Interviewer: The target is a BLUF domain-containing protein from Hymenobacter.

Target sequence: MLYSLIYTSQATVPLDEESRRLLLAQARSFNTARHLTGVLLHADGHFLQILEGAQEEVEALFDRIQQDPRHEGIRVVVRGPVRRREFPHWGMGFSQLSYPILARLRQLVRHSQAAVDSTRTALSLRDLLQPFVLHAVARE

Starting nanobody, numbered sequentially: QVQLQESGGGLVQAGGSLRLSCAASGNTSNIYYMGWYRQAPGKEREFVAAIDIEGYSFYADSVKGRFTISRDNAKNTVYLQMNSLKPEDTAVYYCASRNKQYWGQGTQVTVSS

In silico complex, binder last:
Amino acid sequence: MLYSLIYTSQATVPLDEESRRLLLAQARSFNTARHLTGVLLHADGHFLQILEGAQEEVEALFDRIQQDPRHEGIRVVVRGPVRRREFPHWGMGFSQLSYPILARLRQLVRHSQAAVDSTRTALSLRDLLQPFVLHAVARE
Amino acid sequence: QVQLQESGGGLVQAGGSLRLSCAASGNTSNIYYMGWYRQAPGKEREFVAAIDIEGYSFYADSVKGRFTISRDNAKNTVYLQMNSLKPEDTAVYYCASRNKQYWGQGTQVTVSS
Repeated sequence: MLYSLIYTSQATVPLDEESRRLLLAQARSFNTARHLTGVLLHADGHFLQILEGAQEEVEALFDRIQQDPRHEGIRVVVRGPVRRREFPHWGMGFSQLSYPILARLRQLVRHSQAAVDSTRTALSLRDLLQPFVLHAVARE
Repeated sequence: QVQLQESGGGLVQAGGSLRLSCAASGNTSNIYYMGWYRQAPGKEREFVAAIDIEGYSFYADSVKGRFTISRDNAKNTVYLQMNSLKPEDTAVYYCASRNKQYWGQGTQVTVSS
């Protein structure tokens, strides 16, 4: 069963260029081996991450993510079964944002998942996030 | 349910070395990170080093180049090799796992000048 999980957290150490490169390399290797996809958004020490894949694999990855001492304050925004991946071509996309944009995206994601119509919710999520992730794909 | 047991603390002169160990027991199959924190008298507990199951390690700036964390997955044990010790390294050192969900009882490290 295809599953999606979106969470926010705060960095415990600065995310400089070297730390970002190592974090993404580790995430992409892990995700590719397990058919996981997703994106990581960062703004001023705040993270929003989208994870997609088989439910068992998403839950196992999230358990590992919760143990990572490089962030704290982990809060699930939304989780559940989905009909399709929103980011099927990315083992882990990345985008650097401003905090107001990230905070706005968090609210929009929460409101979209609260909608009764799952089709509208799915389209809204992709429409909201895809412009912010396209830059990260071009750099890979 | 995970139990963490530290060992290897003691008194050492400045410039000396110590090696700390932390053995994990119980339900260890889902431990992806293990690490070390320390607490000096009158201070908050602070991060020292951590290592993940694949061997990636991260360090606090204050110990980079002097401390090395390593692991033996077969023994569910992590080690902290502490070299070039300074009086400011004096603290109780705690092993932690699952992002501070489980803690050992601590081991005292005292560095005399």

Designer: All structures and binding effects here are predicted by computation, not measured in a laboratory.

Interviewer: What happens with Y32E and Y33N in the nanobody's CDR1?

Designer: Predicted binding is far weaker than for the starting design. Y32 lies against target R64 and Q67, while Y33 covers target Q67, D68 and P69 and hydrogen-bonds to D68. The mutant has no reliable docking position, possibly because smaller polar side chains cannot replace those broad rings.

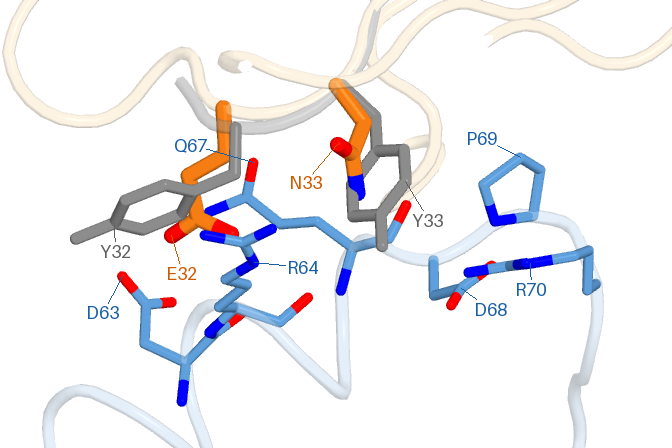
Y32E and Y33N on the earlier design's pose, with old side chains gray, new ones orange, and target residues including R64, Q67 and D68 blue. Throughout, dashed lines are the polar contacts of just the one model drawn; the text goes by what most predictions agree on, which may be fewer bonds.

Interviewer: What about N30G with I31Y, also in CDR1?

Designer: That pair is expected to reduce affinity sharply. N30's backbone hydrogen-bonds to target Q67, which I31 only grazes. The mutant's placement is uncertain. A flexible glycine or a bulky tyrosine could disturb the loop, but their effects cannot be separated.

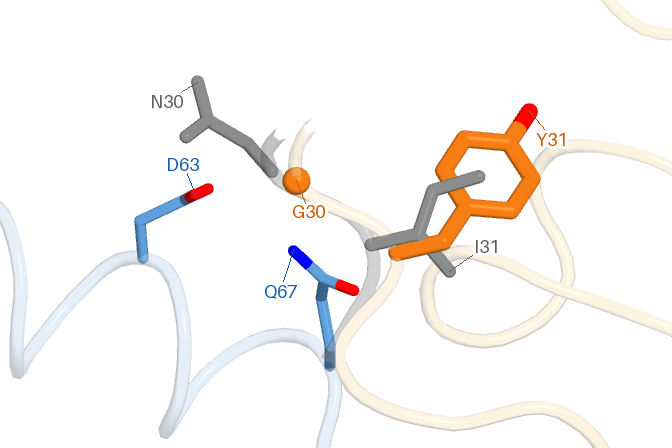
N30G and I31Y with target D63 and Q67.

Interviewer: And E54G with F58L in CDR2?

Designer: Predicted binding is much weaker. E54 forms a salt bridge with target R64, and F58 rests on target loop residues P69 and R70. Glycine removes the charge and leucine the flat ring, and either loss might explain why no convincing complex emerges.

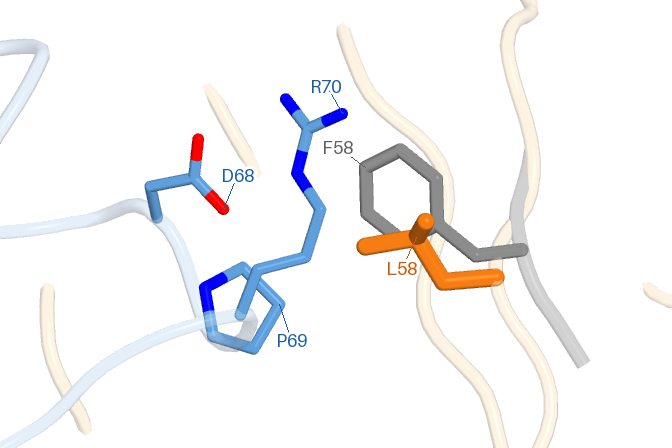
F58L with target D68, P69 and R70.

Interviewer: How does Y33T fare alongside R98L in CDR3?

Designer: A large drop in affinity is expected. Threonine probably cannot span Y33's patch of the target, and leucine cannot reproduce R98's salt bridge to target D63. The new contacts remain unresolved.

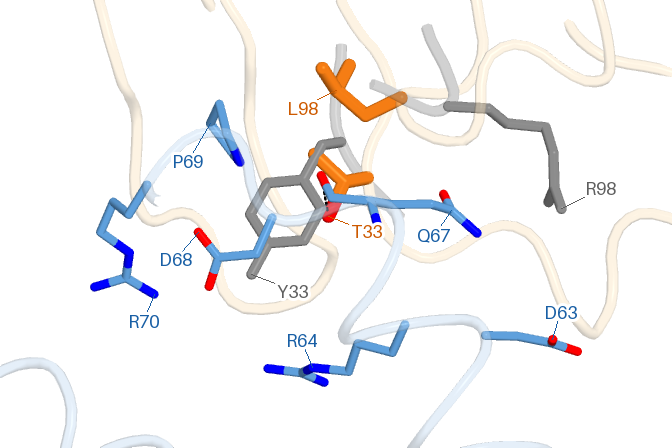
Y33T and R98L with target D63, Q67, D68 and P69.

Interviewer: What does K100F do by itself?

Designer: It makes predicted binding far weaker. K100, in CDR3, pairs with E72 on a target loop, and with phenylalanine the nanobody cannot be placed reliably. This suggests that the acidic site needs a positive partner.

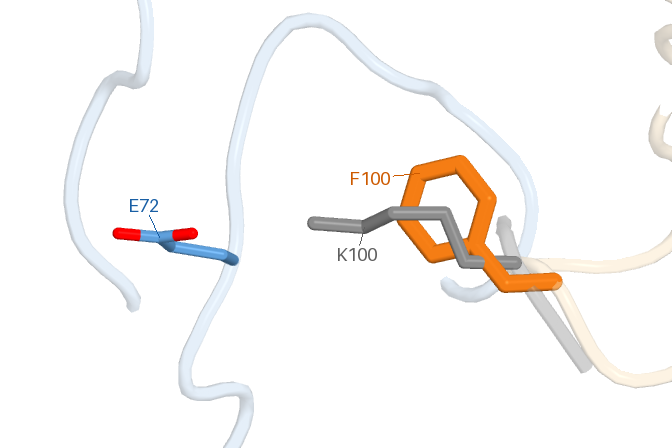
K100F with target E72.

Interviewer: Suppose E54R comes with R98G?

Designer: Predicted binding is again far weaker, so the starting design remains the current lead. Arginine replaces the acid facing target R64 with a like charge, while glycine removes the side chain that meets target D63 and Q67. Either could hurt, though there is no dependable structure to inspect.

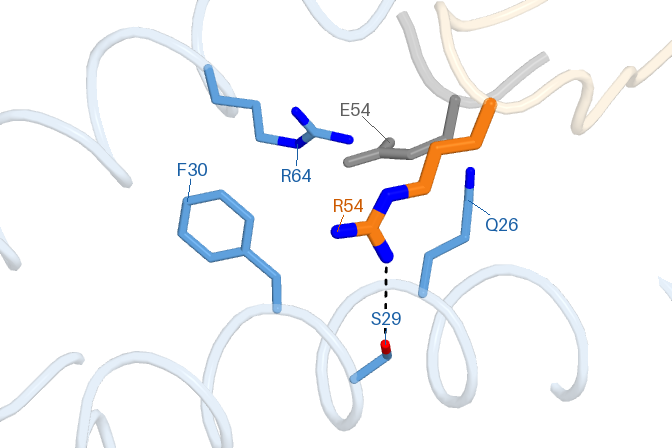
E54R with target Q26, S29, F30 and R64.

Interviewer: What about R98K with K100R?

Designer: Predicted binding is stronger, and this mutant becomes the current lead. K98 still lies against target Q67 but gives up the salt bridge to D63, while R100 keeps the bridge to target E72. Arginine's broad charged tip may suit that glutamate better, but the contacts do not clearly explain the gain, and neither change is isolated.

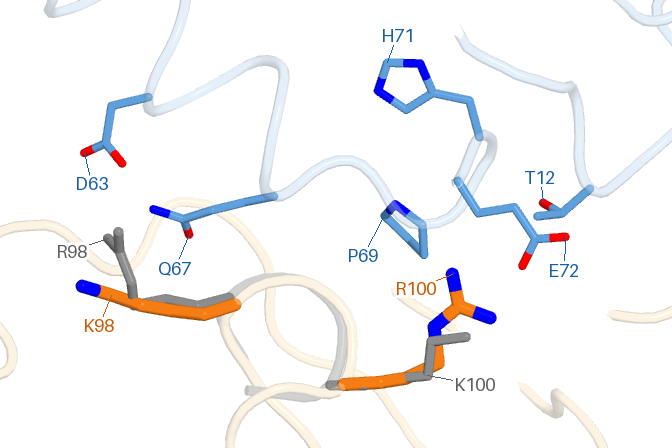
R98K and K100R with target D63, Q67, H71 and E72.

Interviewer: From there, what do Y32F and R100H do?

Designer: They are expected to reduce affinity. F32 retains contact with target R64 and Q67 but loses target D63, which Y32 touches in the current lead. Histidine, shorter and mostly neutral, loses the bridge to target E72 and finds no lasting partner. Elsewhere, binder N99 loses a hydrogen bond to target D68's backbone, and a new contact between binder F47 and target V13 apparently fails to compensate.

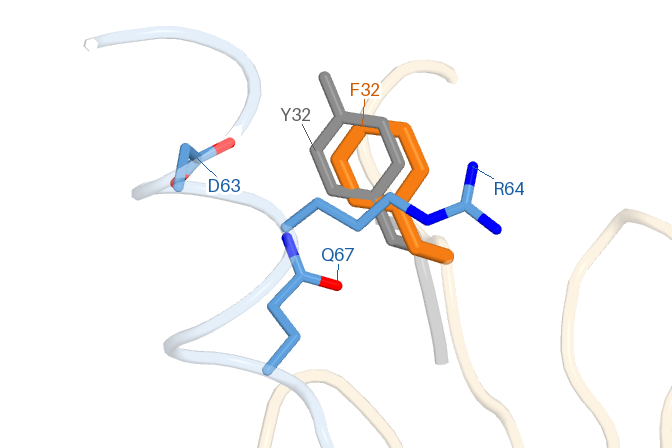
Y32F with target D63, R64 and Q67.

Interviewer: And Y56F, in CDR2?

Designer: This change is expected to enhance affinity, and it joins the current lead. Y56 only skims target L22, Q26 and R70, whereas F56 settles against L22 and Q26 on a target helix. Removing the hydroxyl plausibly suits the nonpolar leucine. Binder Y33 also gains a hydrogen bond to target Q26, although framework D61 now sits near the similarly charged target D16.

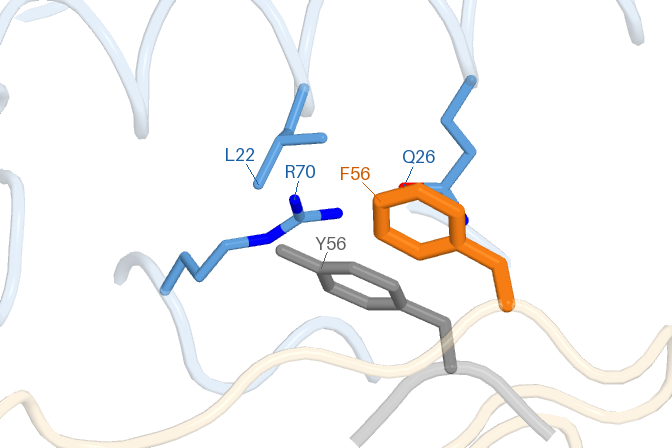
Y56F with target L22, Q26 and R70.

Interviewer: How does Y32H with N99R compare?

Designer: Predicted binding is weaker. H32 keeps the tyrosine's contacts and adds a hydrogen bond to target D63. In CDR3, however, R99 still touches target Q67 but loses N99's hydrogen bonds to the target backbone at Q66, D68 and H71. Binder F56 also slips off target L22. The compact amide probably fits that backbone better than a long arginine, though the paired changes leave the cause open.

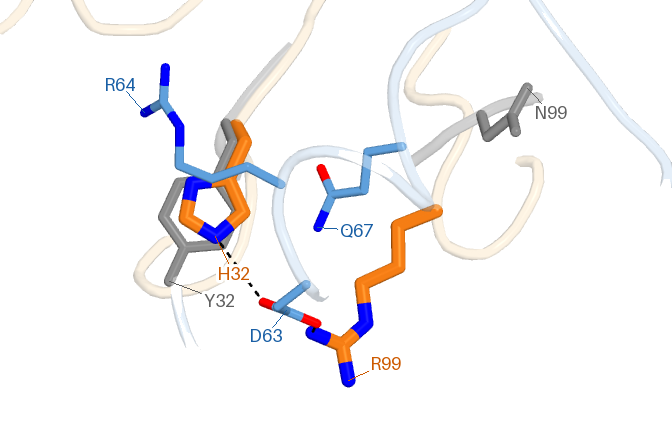
Y32H and N99R with target D63, R64 and Q67, the old binder laid onto the new pose.

Interviewer: What about N30R alone?

Designer: Predicted affinity is essentially unchanged, so the current lead keeps N30. Both residues hydrogen-bond to target Q67 through their backbone, which may be why this side-chain exchange matters little.

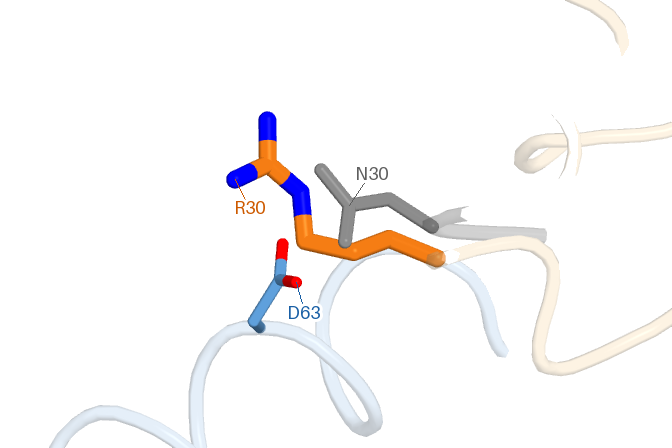
N30R with target D63.

Interviewer: What comes of I31F with Y33F?

Designer: Much weaker binding is predicted. Position 31 still only brushes target Q67. F33 keeps the ring contacts with target Q67, D68 and P69, but without a hydroxyl it loses the hydrogen bonds to target Q26 and D68. Binder D61 also leaves target D16, apparently too small a relief. The missing hydroxyl is the likeliest cause, though I31F may contribute.

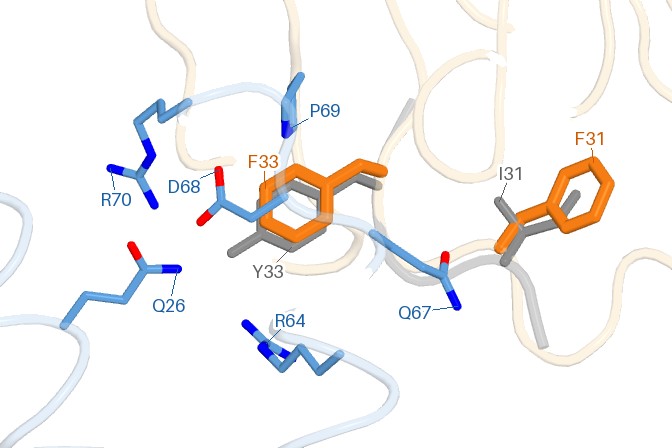
I31F and Y33F with target Q26, Q67, D68 and P69.

Interviewer: And E54D together with F56W?

Designer: Predicted binding is stronger, and both changes enter the current lead. The shorter D54 preserves the salt bridge to target R64. W56 keeps target L22 and Q26 and also reaches A25. Its larger ring system may cover the helix more fully, but the shorter acid could help too.

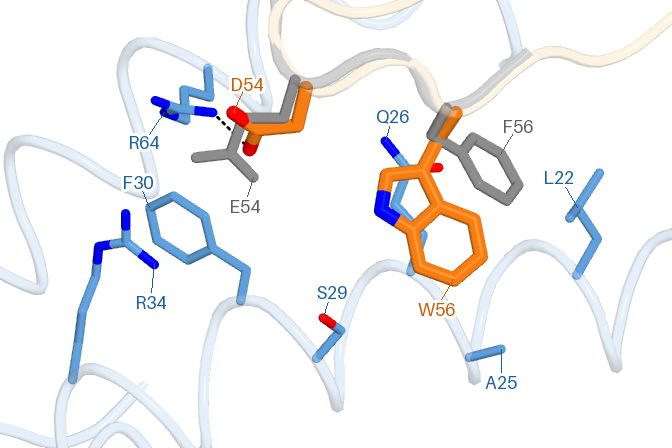
E54D and F56W with target L22, A25, Q26 and R64.

Interviewer: What does F58P do?

Designer: It is expected to reduce affinity greatly. The ring lying on target P69 and R70 disappears, and no trustworthy binding arrangement remains. Proline offers less surface and may also distort the nanobody's backbone.

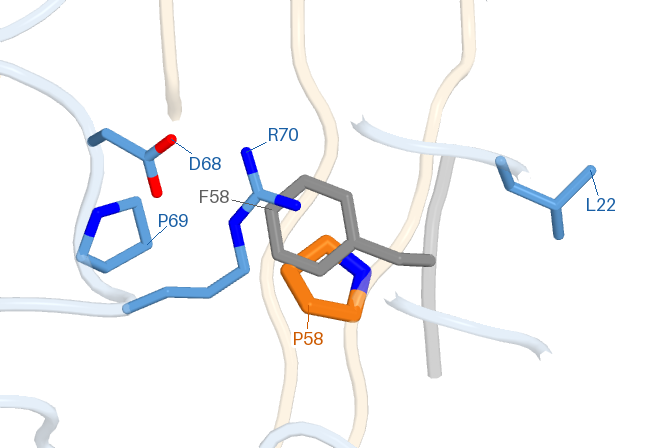
F58P with target L22, D68, P69 and R70.

Interviewer: How about D52R in CDR2?

Designer: Predicted binding becomes far weaker. D52 hydrogen-bonds to target Q26, whereas R52 loses that bond and brings positive charge near target R70. Binder W56 gains contact with R70, but binder Y32 parts from target D63, Y33 loses its bond to target Q26, and D54 its bridge to target R64. Repulsion and bulk seem to unsettle the neighboring interactions.

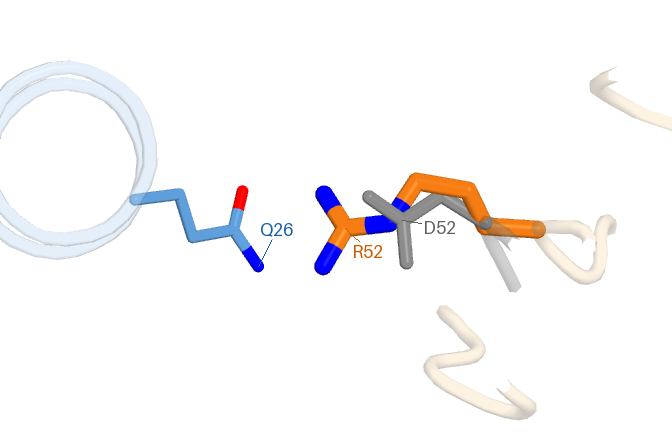
D52R with target Q26.

Interviewer: And Y32K with F58S?

Designer: A steep loss of affinity is expected. These changes remove the rings lying on target D63, R64 and Q67 and on target P69 and R70, leaving the mutant's position uncertain. Lysine might also be repelled by R64, and serine is probably too small to replace phenylalanine.

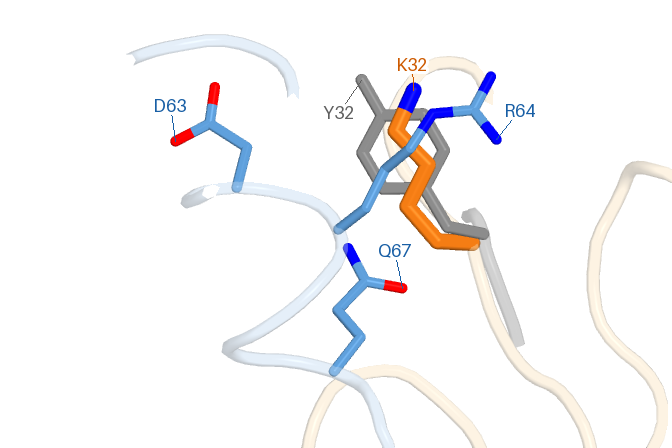
Y32K on the earlier design's pose, with target D63, R64 and Q67.

Interviewer: Which design is best overall?

Designer: The current lead, carrying E54D, Y56W, R98K and K100R relative to the start. Its predicted binding is far stronger than the starting design's, and its interface is modelled with confidence.

Final sequence: QVQLQESGGGLVQAGGSLRLSCAASGNTSNIYYMGWYRQAPGKEREFVAAIDIDGWSFYADSVKGRFTISRDNAKNTVYLQMNSLKPEDTAVYYCASKNRQYWGQGTQVTVSS

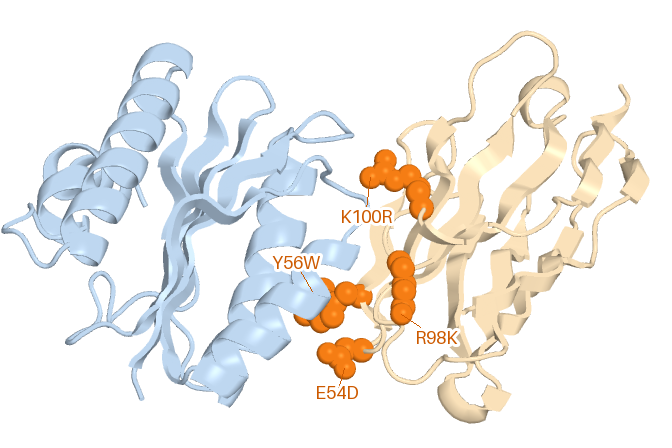
The whole final complex, with the target pale blue, the binder pale orange, and E54D, Y56W, R98K and K100R as orange spheres.

Interviewer: What does this target want from a binder?

Designer: The predictions favor aromatic rings supported by well-placed polar groups. Binder Y32, Y33 and F58 lie along the target's stretch from D63 to R70, with Y33 also hydrogen-bonding to target Q26 and D68. At binder position 56, facing the target helix around L22, phenylalanine is preferred to tyrosine, and tryptophan paired with D54 does better still.

Around those rings, they favor aspartate at binder position 52 for target Q26, an acid at 54 for target R64, asparagine at 99 for the target backbone, and a positive side chain at 100 for target E72, best as arginine alongside K98. They argue against stripping the rings at 32, 33 and 58, dropping Y33's hydroxyl, neutralizing position 100, or placing arginine near the target's own arginines, though several of these lessons rest on paired changes.